The target is the CRISPR-associated exonuclease Cas4 from Thermoproteaceae.

Target sequence: MDYIPIILVKEYAYCPRQAYLKALTMWEPPTESMRYAKDKASTEKLQEILRSSGFDGELITEVPVKSRKLGIVGRVDAVLIKGGHAFIIESKISTVSRRGLFTRYNHVLIQAVAYALAVEETMKVTVDGVIIVNPEQGRAIIIKVTPNLRTQVVKLIMELRRHLEEQRMPTKTTNKAKCKACYYSKNCPD

Starting minibinder, 88 residues: MSAEEYYERFLKALEYFAREYGDEDYLSSLFEFQKRFLKKFFKKYKNDPDAKKYFQSLFLRFLELFSIADKNGKSFSEEEKEKYFSIP

All structures and changes in binding described here come from computational assessment of predicted complexes, not from measurement.

The first variant, Y45→F + F76→P, ranks about the same as the starting design, which remains the parent. Without its hydroxyl, position 45 on binder helix 2 cannot hydrogen-bond to the backbone of target Q167, and proline at loop position 76 gives up the contact with target W27 and P29. Neither interaction appears essential.

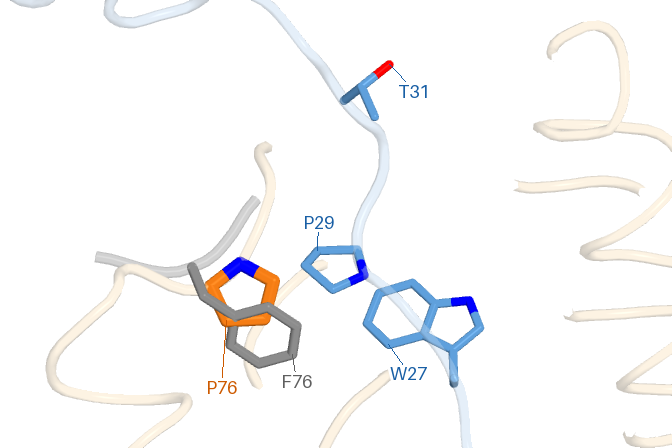
F76→P with target W27, P29 and T31, showing the old side chain in gray, the new one in orange and target residues in blue. Only one of the repeated predictions is pictured each time, with dashes for its possible hydrogen bonds; only those that persist from model to model count as bonds in the text.

G22→Y + K40→R + K44→Q ranks worse. On helix 2, position 40 loses its salt bridge to target D2, and position 44 its hydrogen bonds to the backbone of target E166 and Q167. Loop position 22 makes no lasting contact either way. The lost polar links are a plausible cause, but the binder also shifts, and the mutations cannot be separated.

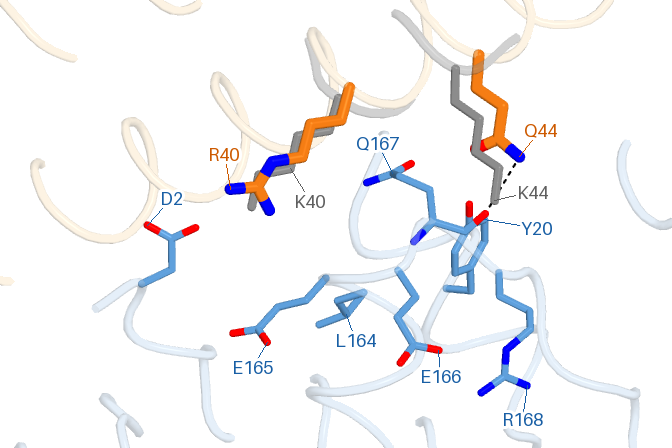
K40→R + K44→Q with target D2, E166 and Q167.

L65→N, on helix 3, leaves the ranking essentially unchanged. Asparagine rests against target Y183, which leucine only grazed, but the binder moves and its E64 and Y84 lose their hold on that same tyrosine. The gain and losses may cancel.

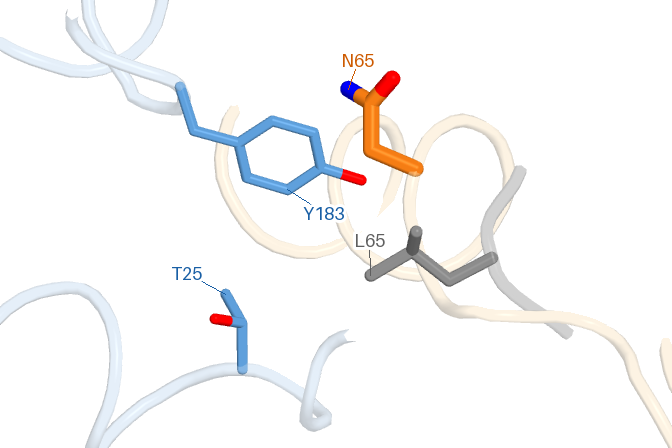
L65→N with target T25 and Y183.

With K40→T, predicted binding stays level. The salt bridge to target D2 gives way to a hydrogen bond with target Q167, so this bridge seems dispensable, at least when another polar contact replaces it.

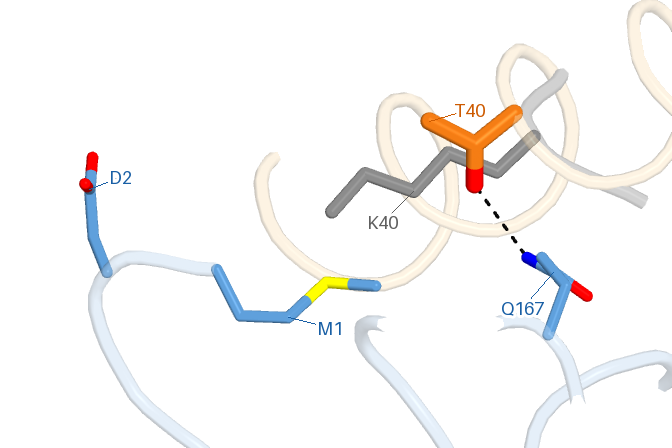
K40→T beside target M1, D2 and Q167.

F37→Q is predicted to stabilize the complex, and this variant becomes the parent. The helix 2 phenylalanine lay against target Y20, A23, L24, L164 and Q167. Glutamine keeps the A23 contact and hydrogen-bonds to target D2 and Q167 as the binder settles into a shifted position. Although the site looks hydrophobic, an amide that satisfies its polar neighbors apparently outweighs the ring's broader packing.

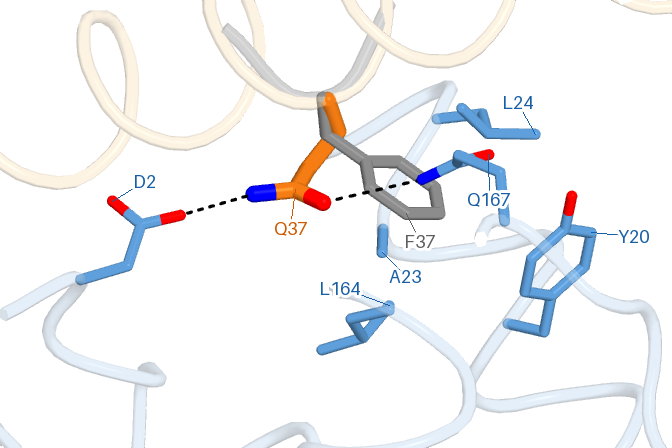
F37→Q among target D2, Y20, A23, L24, L164 and Q167.

The L58→S variant is predicted to bind more weakly than this new parent. From helix 3, leucine covers target L24 and T25, which serine hardly reaches, and neighboring binder S57 loses its backbone hydrogen bond to target N187. The position probably needs nonpolar bulk.

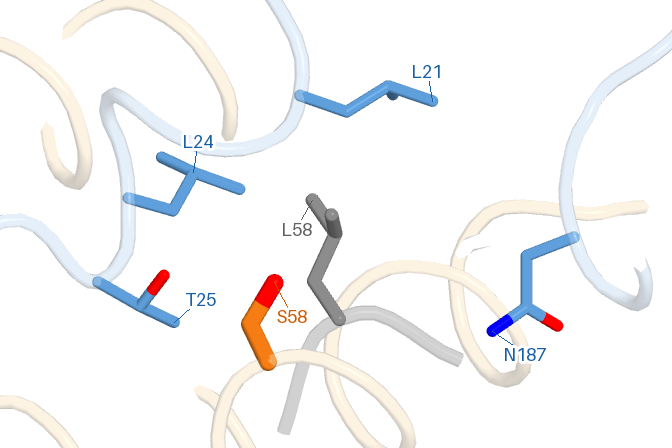
L58→S with target L21, L24, T25 and N187.

F41→Y + R61→T ranks better, and both mutations are carried forward. Tyrosine on helix 2 keeps the contacts with target L24 and Q167. On helix 3, threonine gives up arginine's reach to target T25 and Y183 but still touches Y184 and hydrogen-bonds to N187. Elsewhere, binder K40 gains a hydrogen bond to the backbone of target L164, and binder E64 a salt bridge to target K186. The benefit may be indirect, and cannot be assigned to either mutation alone.

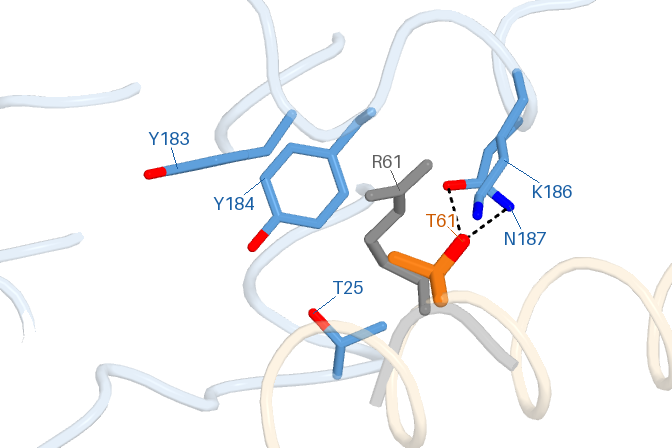
R61→T with target T25, Y183, Y184, K186 and N187.

L27→V + L65→N makes no appreciable difference to the ranking. Valine on helix 2 only brushes target E28 and P30, where leucine had no stable contact. N65 trades leucine's packing against target Y184 for hydrogen bonds to Y183 and the T25 backbone, while binder Q34 loses its own bond to that backbone. It looks like an even exchange.

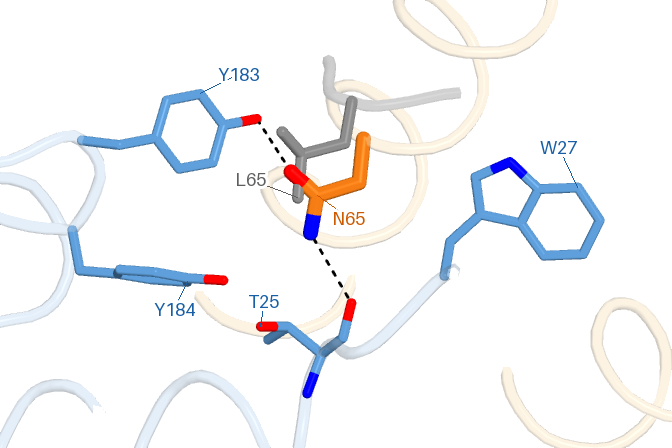
L65→N among target T25, W27, Y183 and Y184.

E24→D + L65→N + A69→G also ranks alongside the parent. The shorter acid at loop position 24 preserves the salt bridge to target R75, and N65 makes the same trade as before. Glycine at 69, on helix 3, removes alanine's contact with target P29, with no evident net cost in this combination.

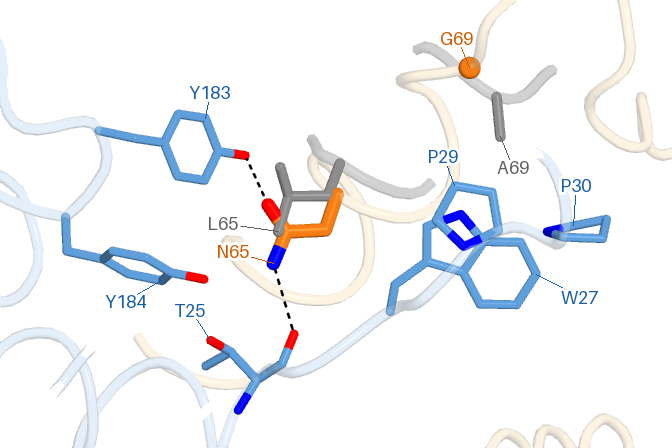
L65→N + A69→G with target T25, W27, P29, Y183 and Y184.

F17→Y + L58→D + F66→I is predicted to destabilize the complex severely. Position 17 on helix 1 still leans on target W27, and position 66 on helix 3 still only skims it. D58, however, abandons target L24 and T25 for a hydrogen bond to N187, and binder Q37 loses its bond to target D2. A charge is costly to bury in place of leucine, so D58 is the likeliest cause, in keeping with the serine result, though it is not tested alone.

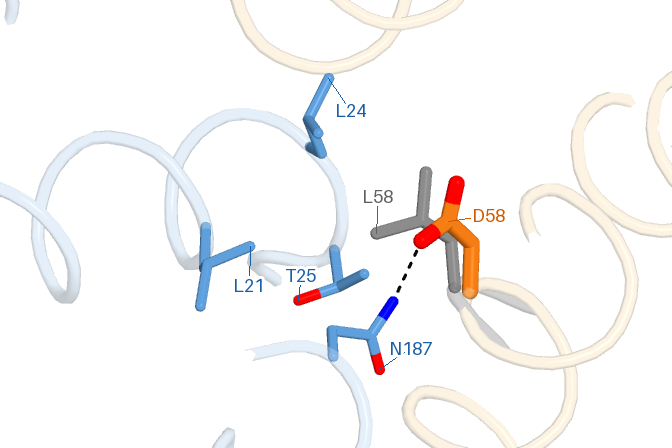
L58→D with target L21, L24, T25 and N187.

For E24→Q + R36→H + I68→M, predicted binding is about unchanged. Q24 forfeits the salt bridge to target R75, and H36 on helix 2 replaces the one to target D2 with a hydrogen bond. Methionine on helix 3 reaches target Y183, where isoleucine had no persistent contact. Either these bridges contribute little or the new contacts compensate.

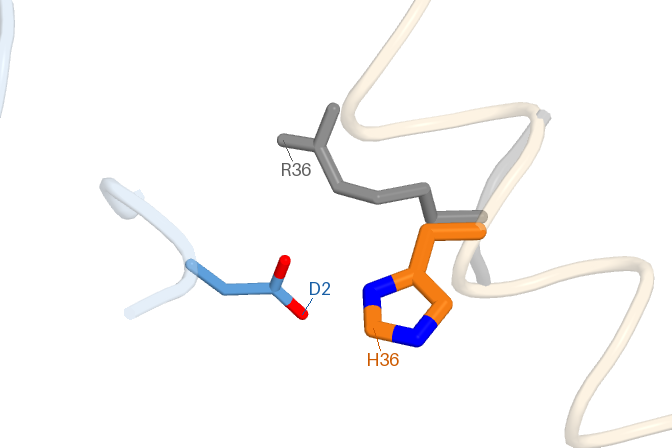
R36→H beside target D2.

The variant E24→T + A69→Y + N72→Y is predicted to bind more tightly and takes over as the parent. Where alanine touched only target P29, Y69 lies along M26, E28 and P29 and hydrogen-bonds to the W27 backbone. Binder F17, Q34 and F62 also gain contacts with this target loop. T24 loses the bridge to target R75, and position 72 on helix 3 has no lasting contact before or after. Y69 is therefore the most plausible contributor, although no variant isolates it.

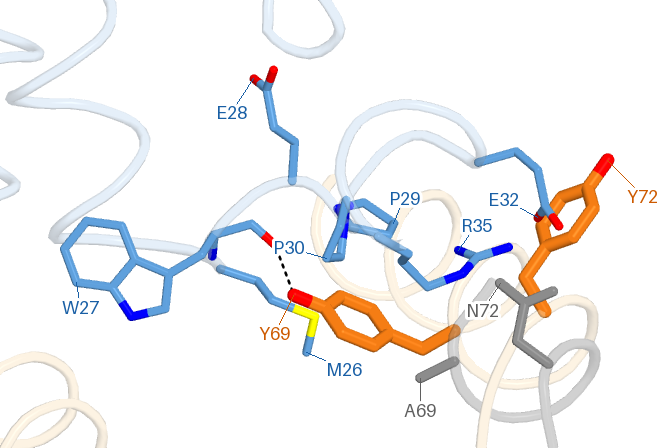
A69→Y + N72→Y with target M26, W27, E28, P29 and P30.

T61→M + F62→I, both on helix 3, ranks worse. Methionine extends to target L21 and bonds to Y183 through its backbone, but lacks threonine's hydrogen bond to N187. Position 62 moves from target M26 to T25, while binder F10 and L58 lose touch with T25. The new contacts seem to displace more useful ones.

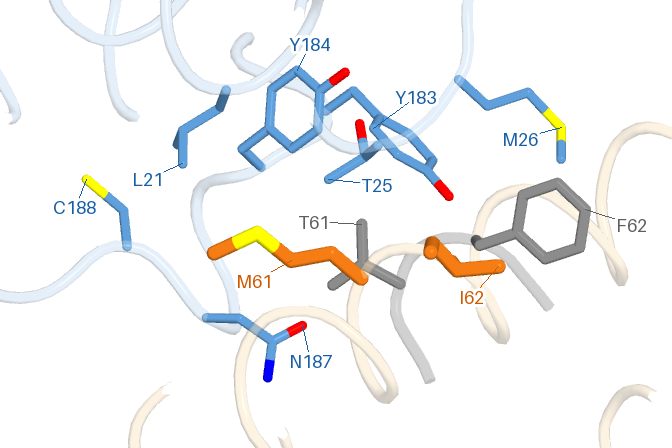
T61→M + F62→I with target L21, T25, M26, Y183 and N187.

L65→N + Y72→G is predicted to weaken binding. N65 again hydrogen-bonds to target Y183 and the T25 backbone, but the leucine it replaces now covers target M26 as well as Y183 and Y184. Position 72 stays off the target. Since earlier variants tolerated N65, either leucine matters more in this parent or glycine loosens helix 3; the contacts cannot tell us which.

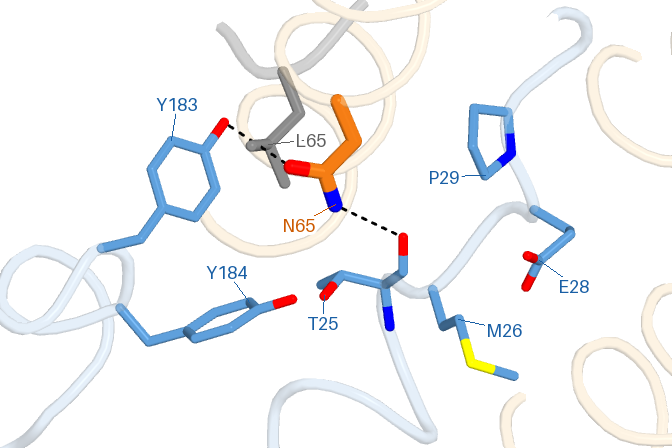
L65→N with target T25, M26, Y183 and Y184.

Pairing T61→M + L65→N also ranks worse than the parent. M61 again adds contact with target L21 and sacrifices the hydrogen bond to N187, which also loses its bond to the backbone of binder S57. N65 keeps target M26 and bonds to Y183, but leaves Y184. Both M61 variants weaken the links to N187, which suggests these matter, though each carries a second mutation.

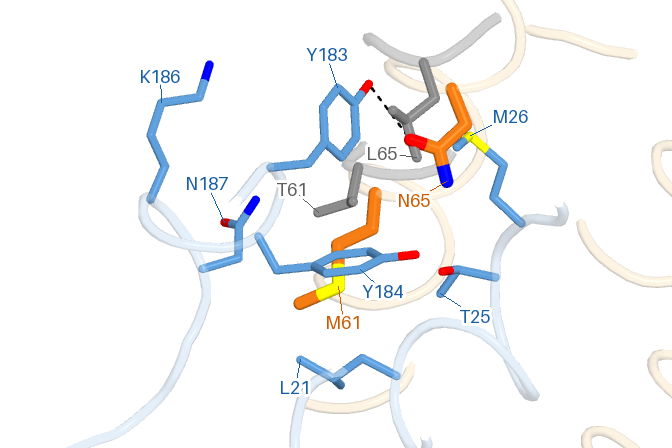
T61→M + L65→N with target L21, M26, Y183, Y184 and N187.

On its own, F62→I is predicted to destabilize the complex. The side chain again leaves target M26 for T25, and the binder shifts: its F10 loses target T25, its F17 loses M26, and its Q34 loses the hydrogen bond to W27. The phenyl ring probably supports an arrangement around this loop that a smaller, branched side chain cannot. This mutation could also account for the earlier result with T61→M + F62→I.

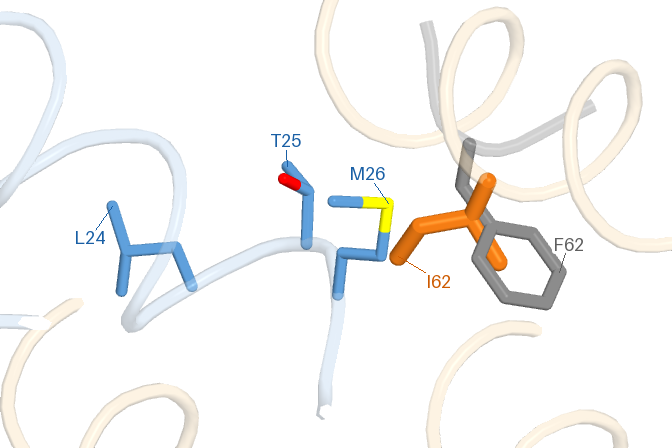
F62→I with target L24, T25 and M26.

The best design overall carries E24→T + F37→Q + F41→Y + R61→T + A69→Y + N72→Y. It ranks far better than the start, and its interface is predicted with confidence.

Final sequence: MSAEEYYERFLKALEYFAREYGDTDYLSSLFEFQKRQLKKYFKKYKNDPDAKKYFQSLFLTFLELFSIYDKYGKSFSEEEKEKYFSIP

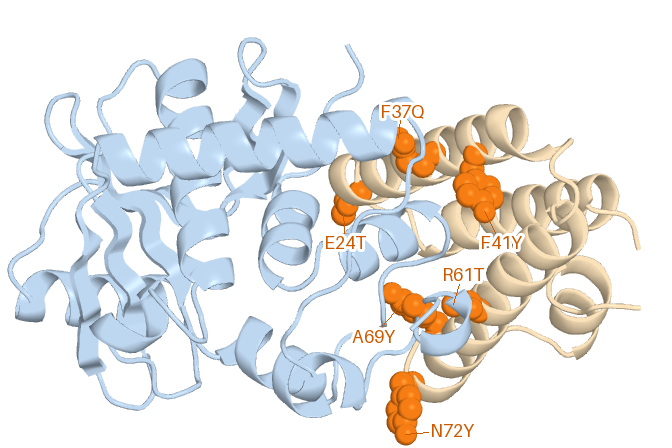
The whole final complex, with the target in pale blue, the binder in pale orange and side chains that differ from the start as orange spheres.

Against this target, the predictions favor an interface carried mainly by helices 2 and 3. On helix 2, binder L30 and F33 provide nonpolar cover around target P5, and an aromatic ring at 41 meets target L24 and Q167. Position 37 does better with an amide that links target D2 and Q167 than with phenylalanine. Binder R36, K40, K44 and Y45 add polar contacts with target D2, E166 and Q167; several tolerate substitution, but the variant that changes both lysines ranks worse.

On helix 3, the predictions favor leucine at 58 against target L24 and T25, and phenylalanine at 62 against target M26, both supported by single mutations. Evidence from combinations points to a small hydrogen-bonding residue such as threonine at 61 for target N187, and a tyrosine at 69 along the target loop from M26 to P29. Leucine is the safer choice at 65, where asparagine's extra hydrogen bonds never come with a better ranking.

The changes to avoid are a small polar or acidic residue at 58, isoleucine at 62 and, less certainly, methionine at 61 or glycine at 72. The salt bridge to target R75 appears expendable, and the predictions give more reason to preserve close packing along target L24 to P29.